# An antibody Fv against an archaeal exosome subunit

The starting design is an antibody Fv that sits across helices and adjoining loops of an exosome subunit from an unclassified Candidatus Bathyarchaeota archaeon. The target sequence may be just one domain of that protein.

Target: MGKVPIAYIEIGVFAHATEDEEKVLEAARSLIPKEHLENVTFKKRRLKGDYGNPITFFKTKIRDIQVIEGIVENLSLNLSQDDKERVLREFDLRLDKGSLYIRLDKQLALKKNLRLCRSDPLHVKIRFKAKKAQKVAEICRQVGIIP

Starting design: VH: QVQLPESGPRLVKPSETLSLTCSVSGESIIAGNKRWTWIRQHPGKGLEWIGNIHVVFGAKYSPSLKTRLTISIDTSKNQFYLRLNSATAADTAVYYCARIQKILLKDTNGPIIKIVWGQGTTVTVSS VL: DIVMTQSPLSLPVTPGEPASISCRSSQSLLDSDGYSFRDWYLQKPGQSPQLLIYLISKRASGVPDRFSGSGSGTYFTLKISRVEAEDVGVYYCMQLYGYSLTFGQGTKVEIK

A model of the two together, with the target as the first chain:
Amino acid sequence: MGKVPIAYIEIGVFAHATEDEEKVLEAARSLIPKEHLENVTFKKRRLKGDYGNPITFFKTKIRDIQVIEGIVENLSLNLSQDDKERVLREFDLRLDKGSLYIRLDKQLALKKNLRLCRSDPLHVKIRFKAKKAQKVAEICRQVGIIP
Amino acid sequence: QVQLPESGPRLVKPSETLSLTCSVSGESIIAGNKRWTWIRQHPGKGLEWIGNIHVVFGAKYSPSLKTRLTISIDTSKNQFYLRLNSATAADTAVYYCARIQKILLKDTNGPIIKIVWGQGTTVTVSS
Amino acid sequence: DIVMTQSPLSLPVTPGEPASISCRSSQSLLDSDGYSFRDWYLQKPGQSPQLLIYLISKRASGVPDRFSGSGSGTYFTLKISRVEAEDVGVYYCMQLYGYSLTFGQGTKVEIK
């Protein structure tokens, strides 16, 4: 059971004052296998933006290996080949001490179209048990999220 | 071209362990997001899924066989294995190895399941 | 546990006649990515199973248009508009959920 090399996944997303919070939360929930959604809770935080405007942040941390497998499978299946190649090209920029950061378009995620995005993204952090980039890249290839 | 030959003893005595090997050729067993799978077919009966293994996420087993079943993988030999303990006559079957993969195609309304089948090997459990 | 119930189990046919095989799943399940993986396979004598229909209704490459699939919810059907002698064998429905496969019992189609 403890042989899987991924420790946890975090998913986070911001909902701005002009957005429907439930739709934004649904984008983050769409990454999670439907049979496990009842056991996944997003924590909600009320924040203030740069001009004092209200912002809601939704975040979950997932340690259940069956849920982790489903999230990784979703990434493997639905990321384009070009985006997988971009994650590999930018691997050192996306990896920090065993955590891989992937930012996705939150609107497209609802349609099972996972695209890398830097503007107002759906945040995915994959925490690996290994910290060396070479080892993390090997695991990422074995699960199919890079080429 | 991917090939999945099965090998192992064709005759197993009751109470002994049924052991089979699938030797994967034409691709690396560690590449991509694939499930390396065992399926069997009893004489004159239908197909029964036994279980599968993922290189990273481990094995999944049929509930009816789980207590006697181990599926393992050796990435250095490009092989995966079936071990079924305490064999009985009910375990007599043709055993297939297979590769299961979800593939997203441009022209479909969603992903498809692609299965590459081995040729099958007959195992008889008899005294 | 998911149970797939296939009907009929034996289907003797005269060449040129239509045939219909049904499959019922005990549960209407979507996989973790929200898709319903329900396929039809044909196993001809002495061969490994071969794919006919995937995603309920789509024909695999090289499958004649006399084969069609339909269904929704827990129920799906394979139809052969005019059976030919080469269509003999055992037909299986299959469902995949969380990489667990469930097969129907099989329908043996044979010329009477």
């Amino acid at each position: 059971m403890g042989k899987v090399p991924i420790a946890y996944i975090e998913i986070g997303v911001f909902a701005h004052a002009t957005e429907d919070e439930e739709k934004v939360l649904e984008a983050a929930r769409s990454l999670i296998p439907k049979e496990h959604l009842e056991n996944v809770t997003f924590k909600k935080r009320r924040l203030k933006g740069d001009y004092g405007n209200p912002i809601t942040f939704f975040k979950t941390k997932i340690r259940d290996i069956q849920v982790i497998e489903g999230i990784v499978e979703n990434l493997s299946l639905n990321l384009s080949q070009d985006d997988k190649e971009r994650v590999l090209r930018e691997f050192d920029l996306r990896l920090d001490k065993g955590s891989l950061y992937i930012r996705l378009d939150k609107q497209l995620a609802l349609k099972k179209n996972l695209r890398l995005c830097r503007s107002d993204p759906l945040h995915v952090k994959i925490r690996f048990k290994a910290k060396k980039a070479q080892k993390v890249a090997e695991i990422c290839r074995q699960v199919g999220i890079i080429p | 071209q991917v090939q999945l030959p099965e090998s192992g003893p064709r005759l197993v005595k009751p109470s002994e362990t049924l052991s089979l090997t699938c030797s994967v050729s034409g691709e690396s067993i560690i590449a991509g997001n694939k499930r390396w799978t065992w399926i069997r077919q009893h004489p004159g009966k239908g197909l029964e899924w036994i279980g599968n293994i993922h290189v990273v996420f481990g094995a999944k087993y049929s509930p009816s066989l789980k207590t006697r079943l181990t599926i393992s993988i050796d990435t250095s030999k490009n092989q995966f294995y079936l071990r079924l303990n305490s064999a009985t006559a009910a375990d007599t079957a043709v055993y297939y190895c297979a590769r299961i993969q979800k593939i997203l195609l441009k022209d479909t309304n969603g992903p498809i399941i692609k299965i590459v089948w081995g040729q099958g090997t007959t195992v008889t459990v008899s005294s | 546990d998911i149970v797939m119930t296939q009907s009929p189990l034996s289907l003797p046919v005269t060449p040129g006649e239509p045939a219909s095989i049904s499959c019922r799943s005990s549960q209407s399940l979507l996989d973790s990515d929200g898709y319903s993986f329900r396929d039809w396979y044909l196993q001809k004598p002495g061969q490994s199973p071969q794919l006919l229909i995937y995603l309920i209704s789509k024909r695999a490459s090289g499958v004649p248009d006399r084969f069609s699939g339909s269904g929704s919810g827990t129920y799906f059907t394979l139809k052969i508009s005019r059976v030919e002698a080469e269509d003999v064998g055992v037909y299986y429905c299959m469902q995949l959920y969380g990489y667990s496969l469930t097969f129907g019992q099989g329908t043996k189609v044979e010329i009477k």

Numbering runs sequentially along each chain. Residues marked heavy or light belong to the antibody. Every structure and binding effect here comes from computation, not experiment.

Heavy Val55, Val56 and Phe57, in CDR2, cover a largely nonpolar target patch that includes Val4, Pro5, Val72 and Val143. Heavy Arg35 forms a salt bridge with target Glu69, and heavy Lys102 with target Glu73. Light Ser32 and Tyr99 also hydrogen-bond to Glu73. Each mutant is built from, and compared with, the template, meaning the best design so far.

## The heavy loops and the target's helices

Does heavy Ile103Tyr make the binder less effective?

Prediction: No, about equally effective. Both side chains only graze target Leu77 from CDR3, so the aromatic ring seems to add little. Light Ser32 loses its hydrogen bond to target Glu73 at no evident cost.

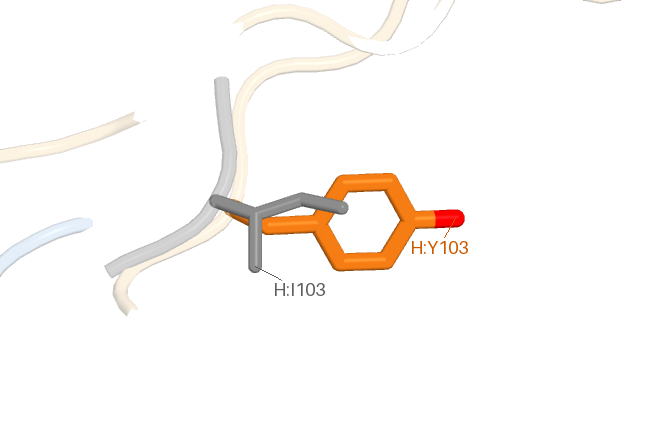
Heavy Ile103Tyr, with the old side chain gray and the new one orange; target residues, blue in close-ups, are too distant to appear here. In every panel, a dashed line is a polar contact in that particular model; some don't hold up in repeat predictions, and the text doesn't count them.

How would you describe the impact of heavy Asn33Arg and Lys102Asn with light Asp33Glu?

Prediction: Strongly negative, most likely, and the complex cannot be modelled reliably. In the template, heavy Asn33 rests against target Val143, while light Asp33 is peripheral. Crowding by arginine or losing the charge that pairs heavy Lys102 with target Glu73 could be responsible.

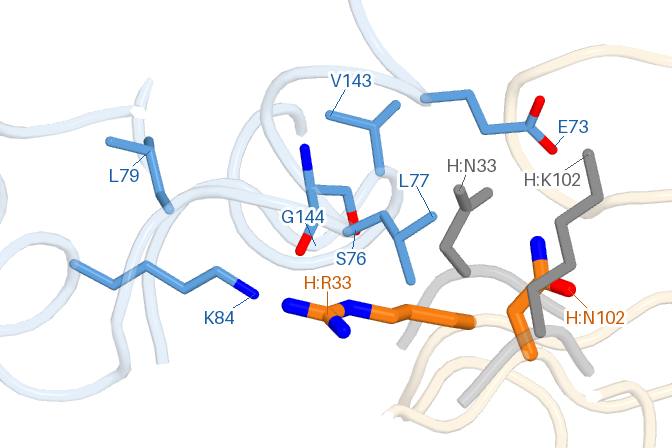
Heavy Asn33Arg and Lys102Asn, laid onto the earlier design's pose, with target Glu73, Ser76, Leu77 and Val143.

Is heavy Gly32Arg expected to keep, gain or lose binding?

Prediction: It is likely to lose binding. The CDR1 glycine skims target Arg141 and Gln142, whereas arginine lies against target Gly144. Heavy Asn33 and Phe57 gain contacts, and light Ser32 loses its bond to target Glu73. The contacts give no clear cause, though the loop may need glycine's small size or flexibility.

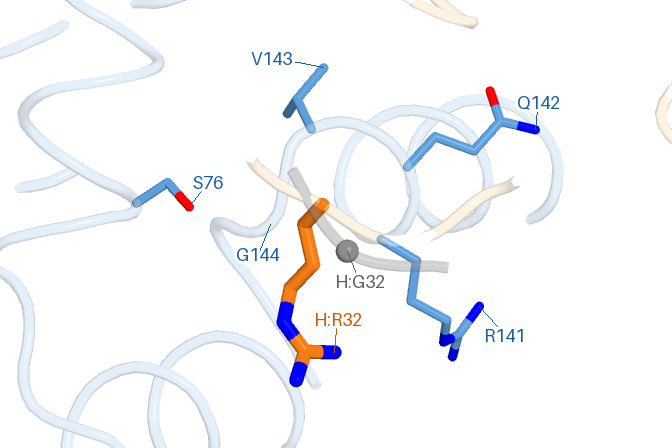
Heavy Gly32Arg with target Arg141, Gln142, Val143 and Gly144.

## Light CDR3 and heavy CDR1

Does light Gly98Lys bind more tightly or more loosely than the template?

Prediction: More tightly. Glycine has no lasting contact here, but lysine reaches target Glu35 and forms a salt bridge, a plausible source of the gain. Heavy Gly32 also gains a backbone hydrogen bond with target Arg141, while light Ser32 loses its bond to target Glu73. This mutant becomes the template.

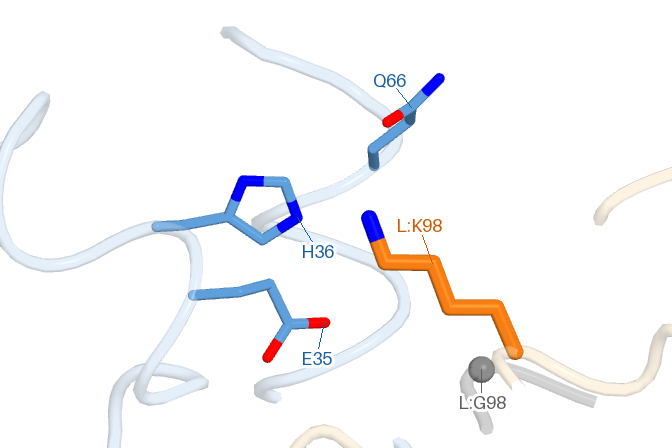
Light Gly98Lys with target Glu35, His36 and Gln66.

Does the binder do better with heavy Ala31Arg, Lys106Arg and Ile113Leu?

Prediction: No, about the same. Heavy Ala31 only brushes target Arg141, and its replacement brings a like charge close without apparent penalty. The two conservative CDR3 swaps have no steady hold on the target before or after. The template stands.

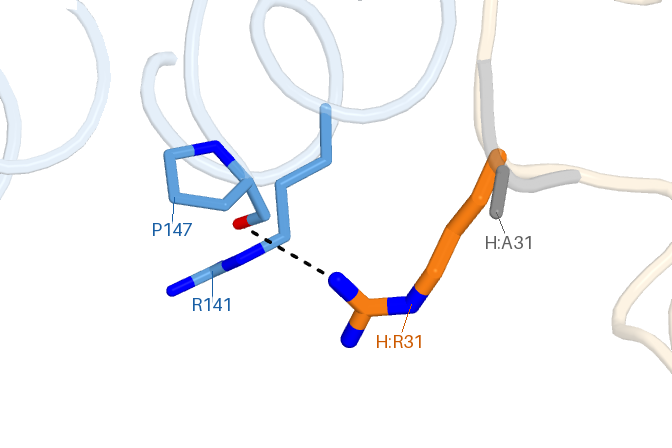
Heavy Ala31Arg with target Arg141 and Pro147.

If heavy Gly32Thr is combined with light Asp31Gly and Asp33Ser, does binding suffer?

Prediction: Yes, it suffers. Threonine leans on target Val143 and Gly144 but lacks glycine's backbone bond to Arg141. Heavy Asn33 gains a bond to target Ser76, and heavy Leu104 leaves target Leu77. Both light positions remain marginal. Replacing the glycine is a reasonable suspect, though it is not isolated here.

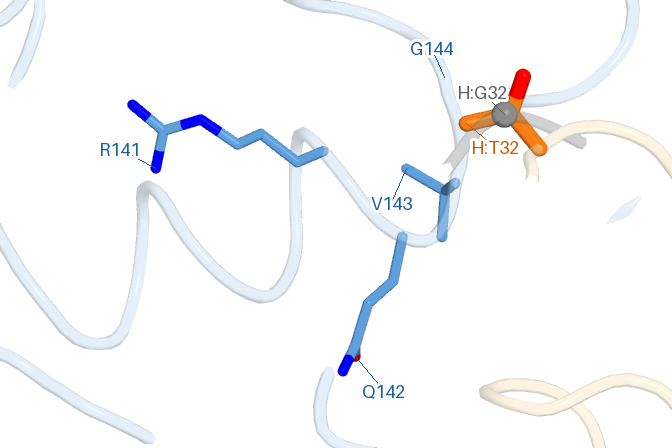
Heavy Gly32Thr with target Arg141, Gln142, Val143 and Gly144.

Do heavy Ile30Leu, Gly32Lys and Phe57Met make the binder less effective?

Prediction: Yes, far less, with no trustworthy binding arrangement. Heavy Ile30 is only a glancing contact in the template. The other swaps remove the glycine bonded to target Arg141 and the ring lying on target Val4, Glu69, Val72 and Val143, and either loss could matter.

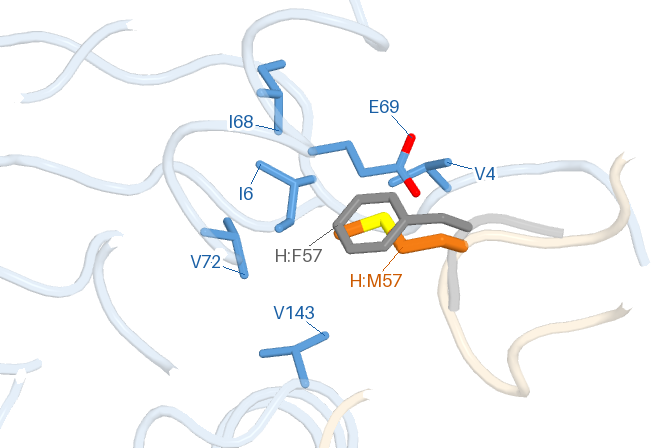
Heavy Phe57Met with target Val4, Glu69, Val72 and Val143.

## Heavy CDR3 and the rim of the site

What is the impact of heavy Ala31Arg, Asn109Arg and Gly110Leu?

Prediction: Positive, most likely. Unlike the shorter asparagine, heavy Arg109 reaches the target, hydrogen-bonding to the Lys112 backbone and resting on Asn113. Heavy Arg31 again neighbors target Arg141, and heavy position 110 stays clear of the target. Heavy Lys102 shifts its packing from target Glu73 to Leu77, which heavy Pro111 leaves, and light Ser32 gains a backbone bond with target Lys34. Arg109 is the likeliest contributor, but all three swaps enter the template together.

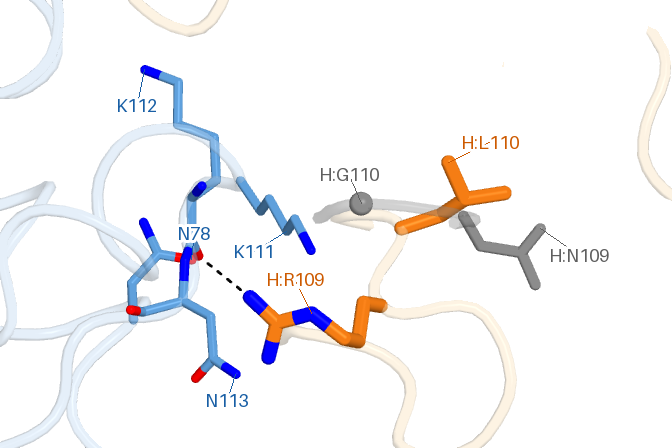
Heavy Asn109Arg and Gly110Leu, with the old binder laid onto the new pose, near target Asn78, Lys112 and Asn113.

Should heavy Ile30Thr and Lys106Arg with light Phe37Tyr keep, gain or lose binding?

Prediction: They are likely to gain binding. Like isoleucine, threonine skims target Arg141 and Gln142, and it also brushes Glu138. The other two positions stay out of steady contact. Heavy His54 gains a hydrogen bond to the backbone of target Gln142, so the benefit may be indirect. All three swaps are carried forward.

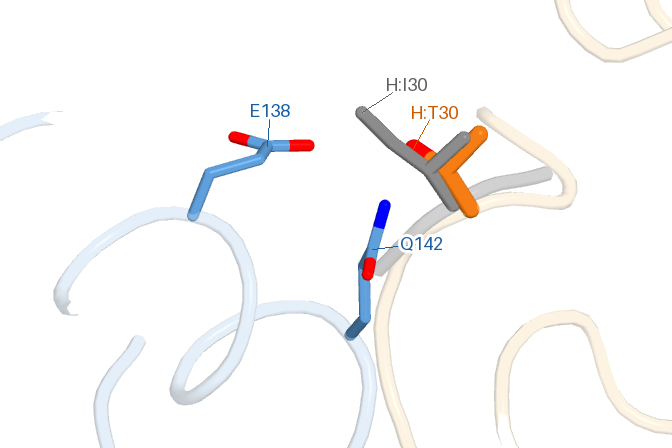
Heavy Ile30Thr with target Glu138 and Gln142.

Is binding tighter or looser with light Leu30Val?

Prediction: Neither; it binds about as well. Leucine has no stable target contact and valine merely grazes target Lys34, so this CDR1 position seems to contribute little. Leucine stays.

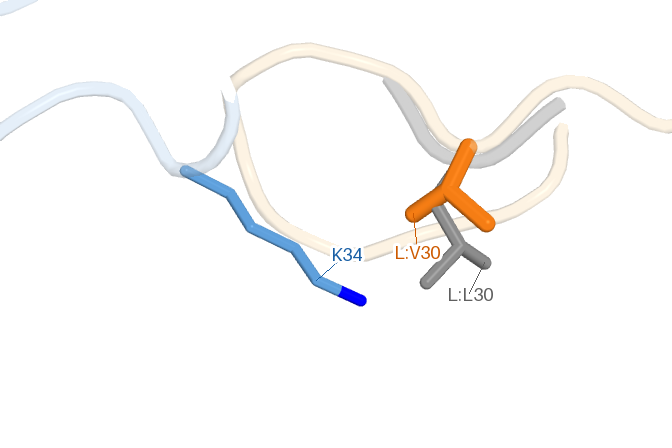
Light Leu30Val with target Lys34.

Is binding better with heavy Leu104Pro and Arg109Tyr plus light Ser32Thr?

Prediction: No, much worse, and the binder's placement becomes uncertain. Each swap alters a contact residue. Heavy Leu104 covers target Leu77 and Asn78, heavy Arg109 holds the target Lys112 backbone, and light Ser32 fits against target Pro33 while bonding to Lys34 and Glu35. Proline may also distort CDR3, but the effects cannot be separated.

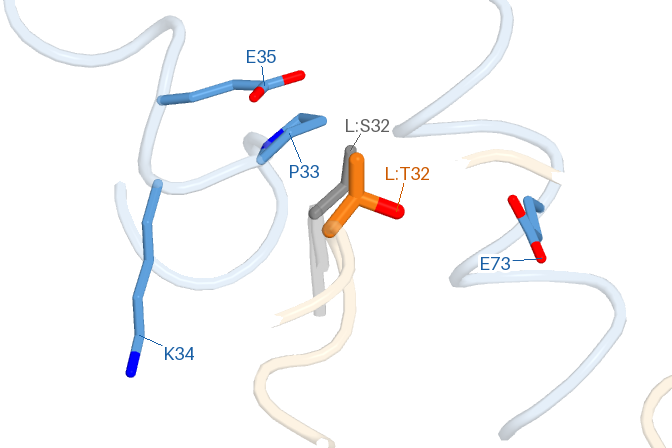
Light Ser32Thr with target Pro33, Lys34, Glu35 and Glu73.

Does binding suffer with light Asp33Lys?

Prediction: Yes, it does. The backbone bond to target Lys112 survives, and the new lysine lies against that residue, perhaps unfavorably given their like charges. Light Lys98 gains a bond to target His36. However, heavy His54 and light Ser32 lose their bonds to the target backbone, and heavy Arg109 leaves target Asn113.

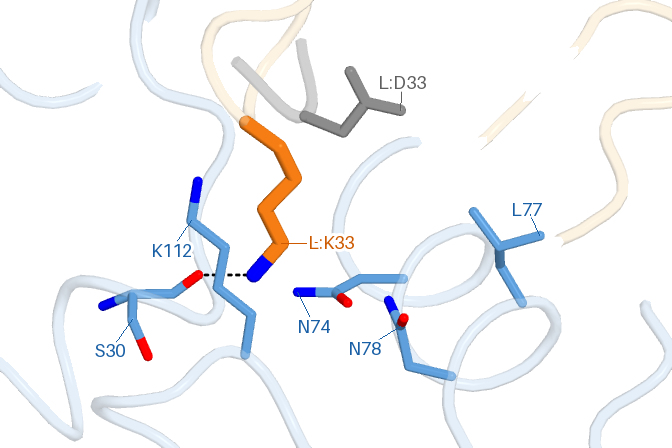
Light Asp33Lys with target Leu77, Asn78 and Lys112.

## Heavy CDR2 and the light loops

Do heavy His54Val, Phe57Ile and Arg109Asp make the binder less effective?

Prediction: Yes, greatly, and no dependable model of the complex emerges. Valine cannot make histidine's hydrogen bond to target Gln142, and isoleucine offers the valine patch less surface than phenylalanine. Aspartate lacks arginine's reach and cannot donate its bond to the target Lys112 backbone. Any of these may contribute.

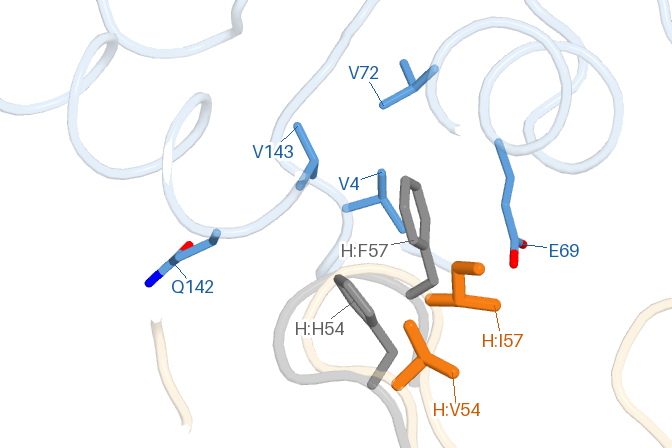
Heavy Phe57Ile and His54Val, laid onto the earlier design's pose, with target Val4, Val72, Gln142 and Val143.

What impact does heavy Thr30Gly have together with light Lys98Gly and Tyr99Asn?

Prediction: Negligible, most likely. Target Glu35 loses its salt bridge with light Lys98 and its hydrogen bond with light Ser32. Yet light Asn99 hydrogen-bonds to target Glu73, which the template's tyrosine only brushes, and heavy Gly32 gains a backbone bond with target Gln142. Heavy position 30 remains marginal. The gains may offset the losses, and the template is unchanged.

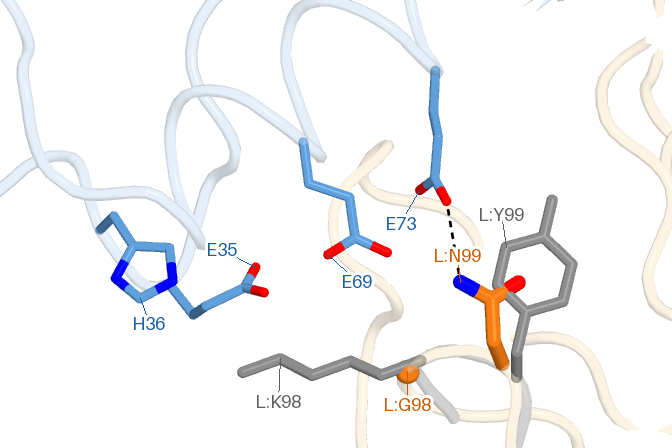
Light Tyr99Asn and Lys98Gly with target Glu35, His36, Glu69 and Glu73.

Are heavy Phe57Tyr and Lys102Asn with light Leu30Phe expected to keep, gain or lose binding?

Prediction: They are likely to lose binding. Tyrosine keeps phenylalanine's contacts with target Val4, Glu69 and Val143 but loses Val72, so its hydroxyl may suit the patch poorly. Heavy Asn102 still meets target Leu77, without lysine's charge, and light position 30 stays out of contact. Light Ser32 loses its bond to target Lys34, and light Lys98 sits less snugly on target Glu35. No single swap can be blamed.

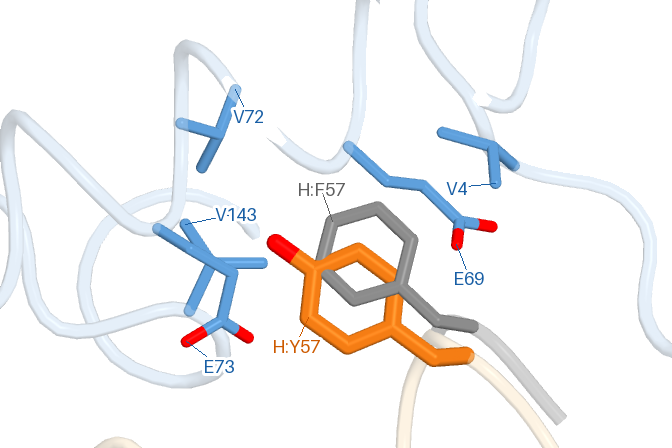
Heavy Phe57Tyr with target Val4, Glu69, Val72 and Val143.

Does light Lys58Asn bind more tightly or more loosely than the template?

Prediction: Neither; about as well. This CDR2 position has no steady target contact with either residue. Heavy His54 loses its bond to target Gln142 at no clear cost, a caution against leaning heavily on that bond as an explanation.

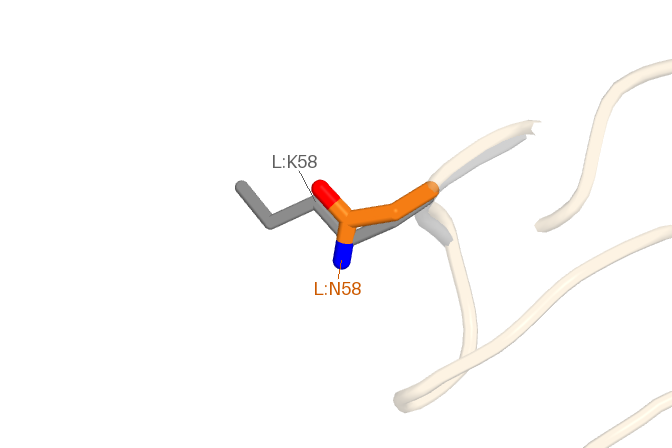
Light Lys58Asn, with no target residue near enough to draw.

## The whole interface

The best design carries heavy Ile30Thr, Ala31Arg, Lys106Arg, Asn109Arg and Gly110Leu, plus light Phe37Tyr and Gly98Lys. It is predicted to bind far better than the start, with a confidently modelled interface.

Final design: VH: QVQLPESGPRLVKPSETLSLTCSVSGESITRGNKRWTWIRQHPGKGLEWIGNIHVVFGAKYSPSLKTRLTISIDTSKNQFYLRLNSATAADTAVYYCARIQKILLRDTRLPIIKIVWGQGTTVTVSS VL: DIVMTQSPLSLPVTPGEPASISCRSSQSLLDSDGYSYRDWYLQKPGQSPQLLIYLISKRASGVPDRFSGSGSGTYFTLKISRVEAEDVGVYYCMQLYKYSLTFGQGTKVEIK

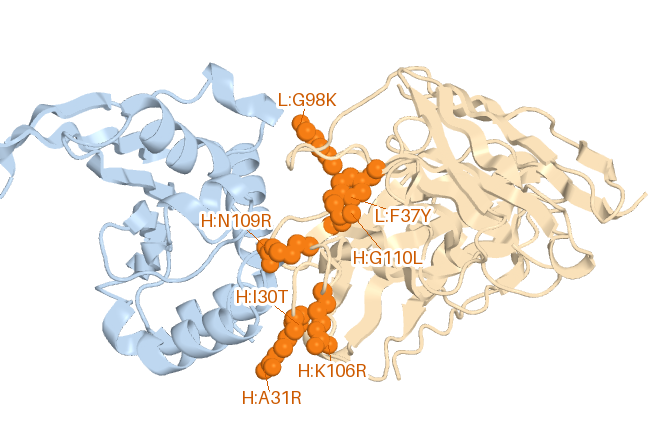
The final complex, with the target pale blue, the binder pale orange and the side chains that differ from the start as orange spheres.

The predictions favor nonpolar cover for the target's Val4, Pro5, Val72 and Val143, supplied by heavy Val56 and Phe57 and flanked by heavy His54 and Val55. Heavy Lys102 and Leu104 cover target Leu77. Positive side chains suit the target's glutamates, with heavy Arg35 at Glu69 and light Lys98 at Glu35, although the latter can be traded for other contacts.

They also favor bonds to the target's backbone: a glycine at heavy 32 for Arg141, a small serine at light 32 for Lys34, and a long donor such as arginine at heavy 109 for Lys112.

The clearest swaps to avoid are arginine at heavy 32 and lysine at light 33, each predicted to weaken binding on its own. Replacing heavy Phe57, Lys102 or Arg109 also looks risky, though that evidence comes only from combined swaps.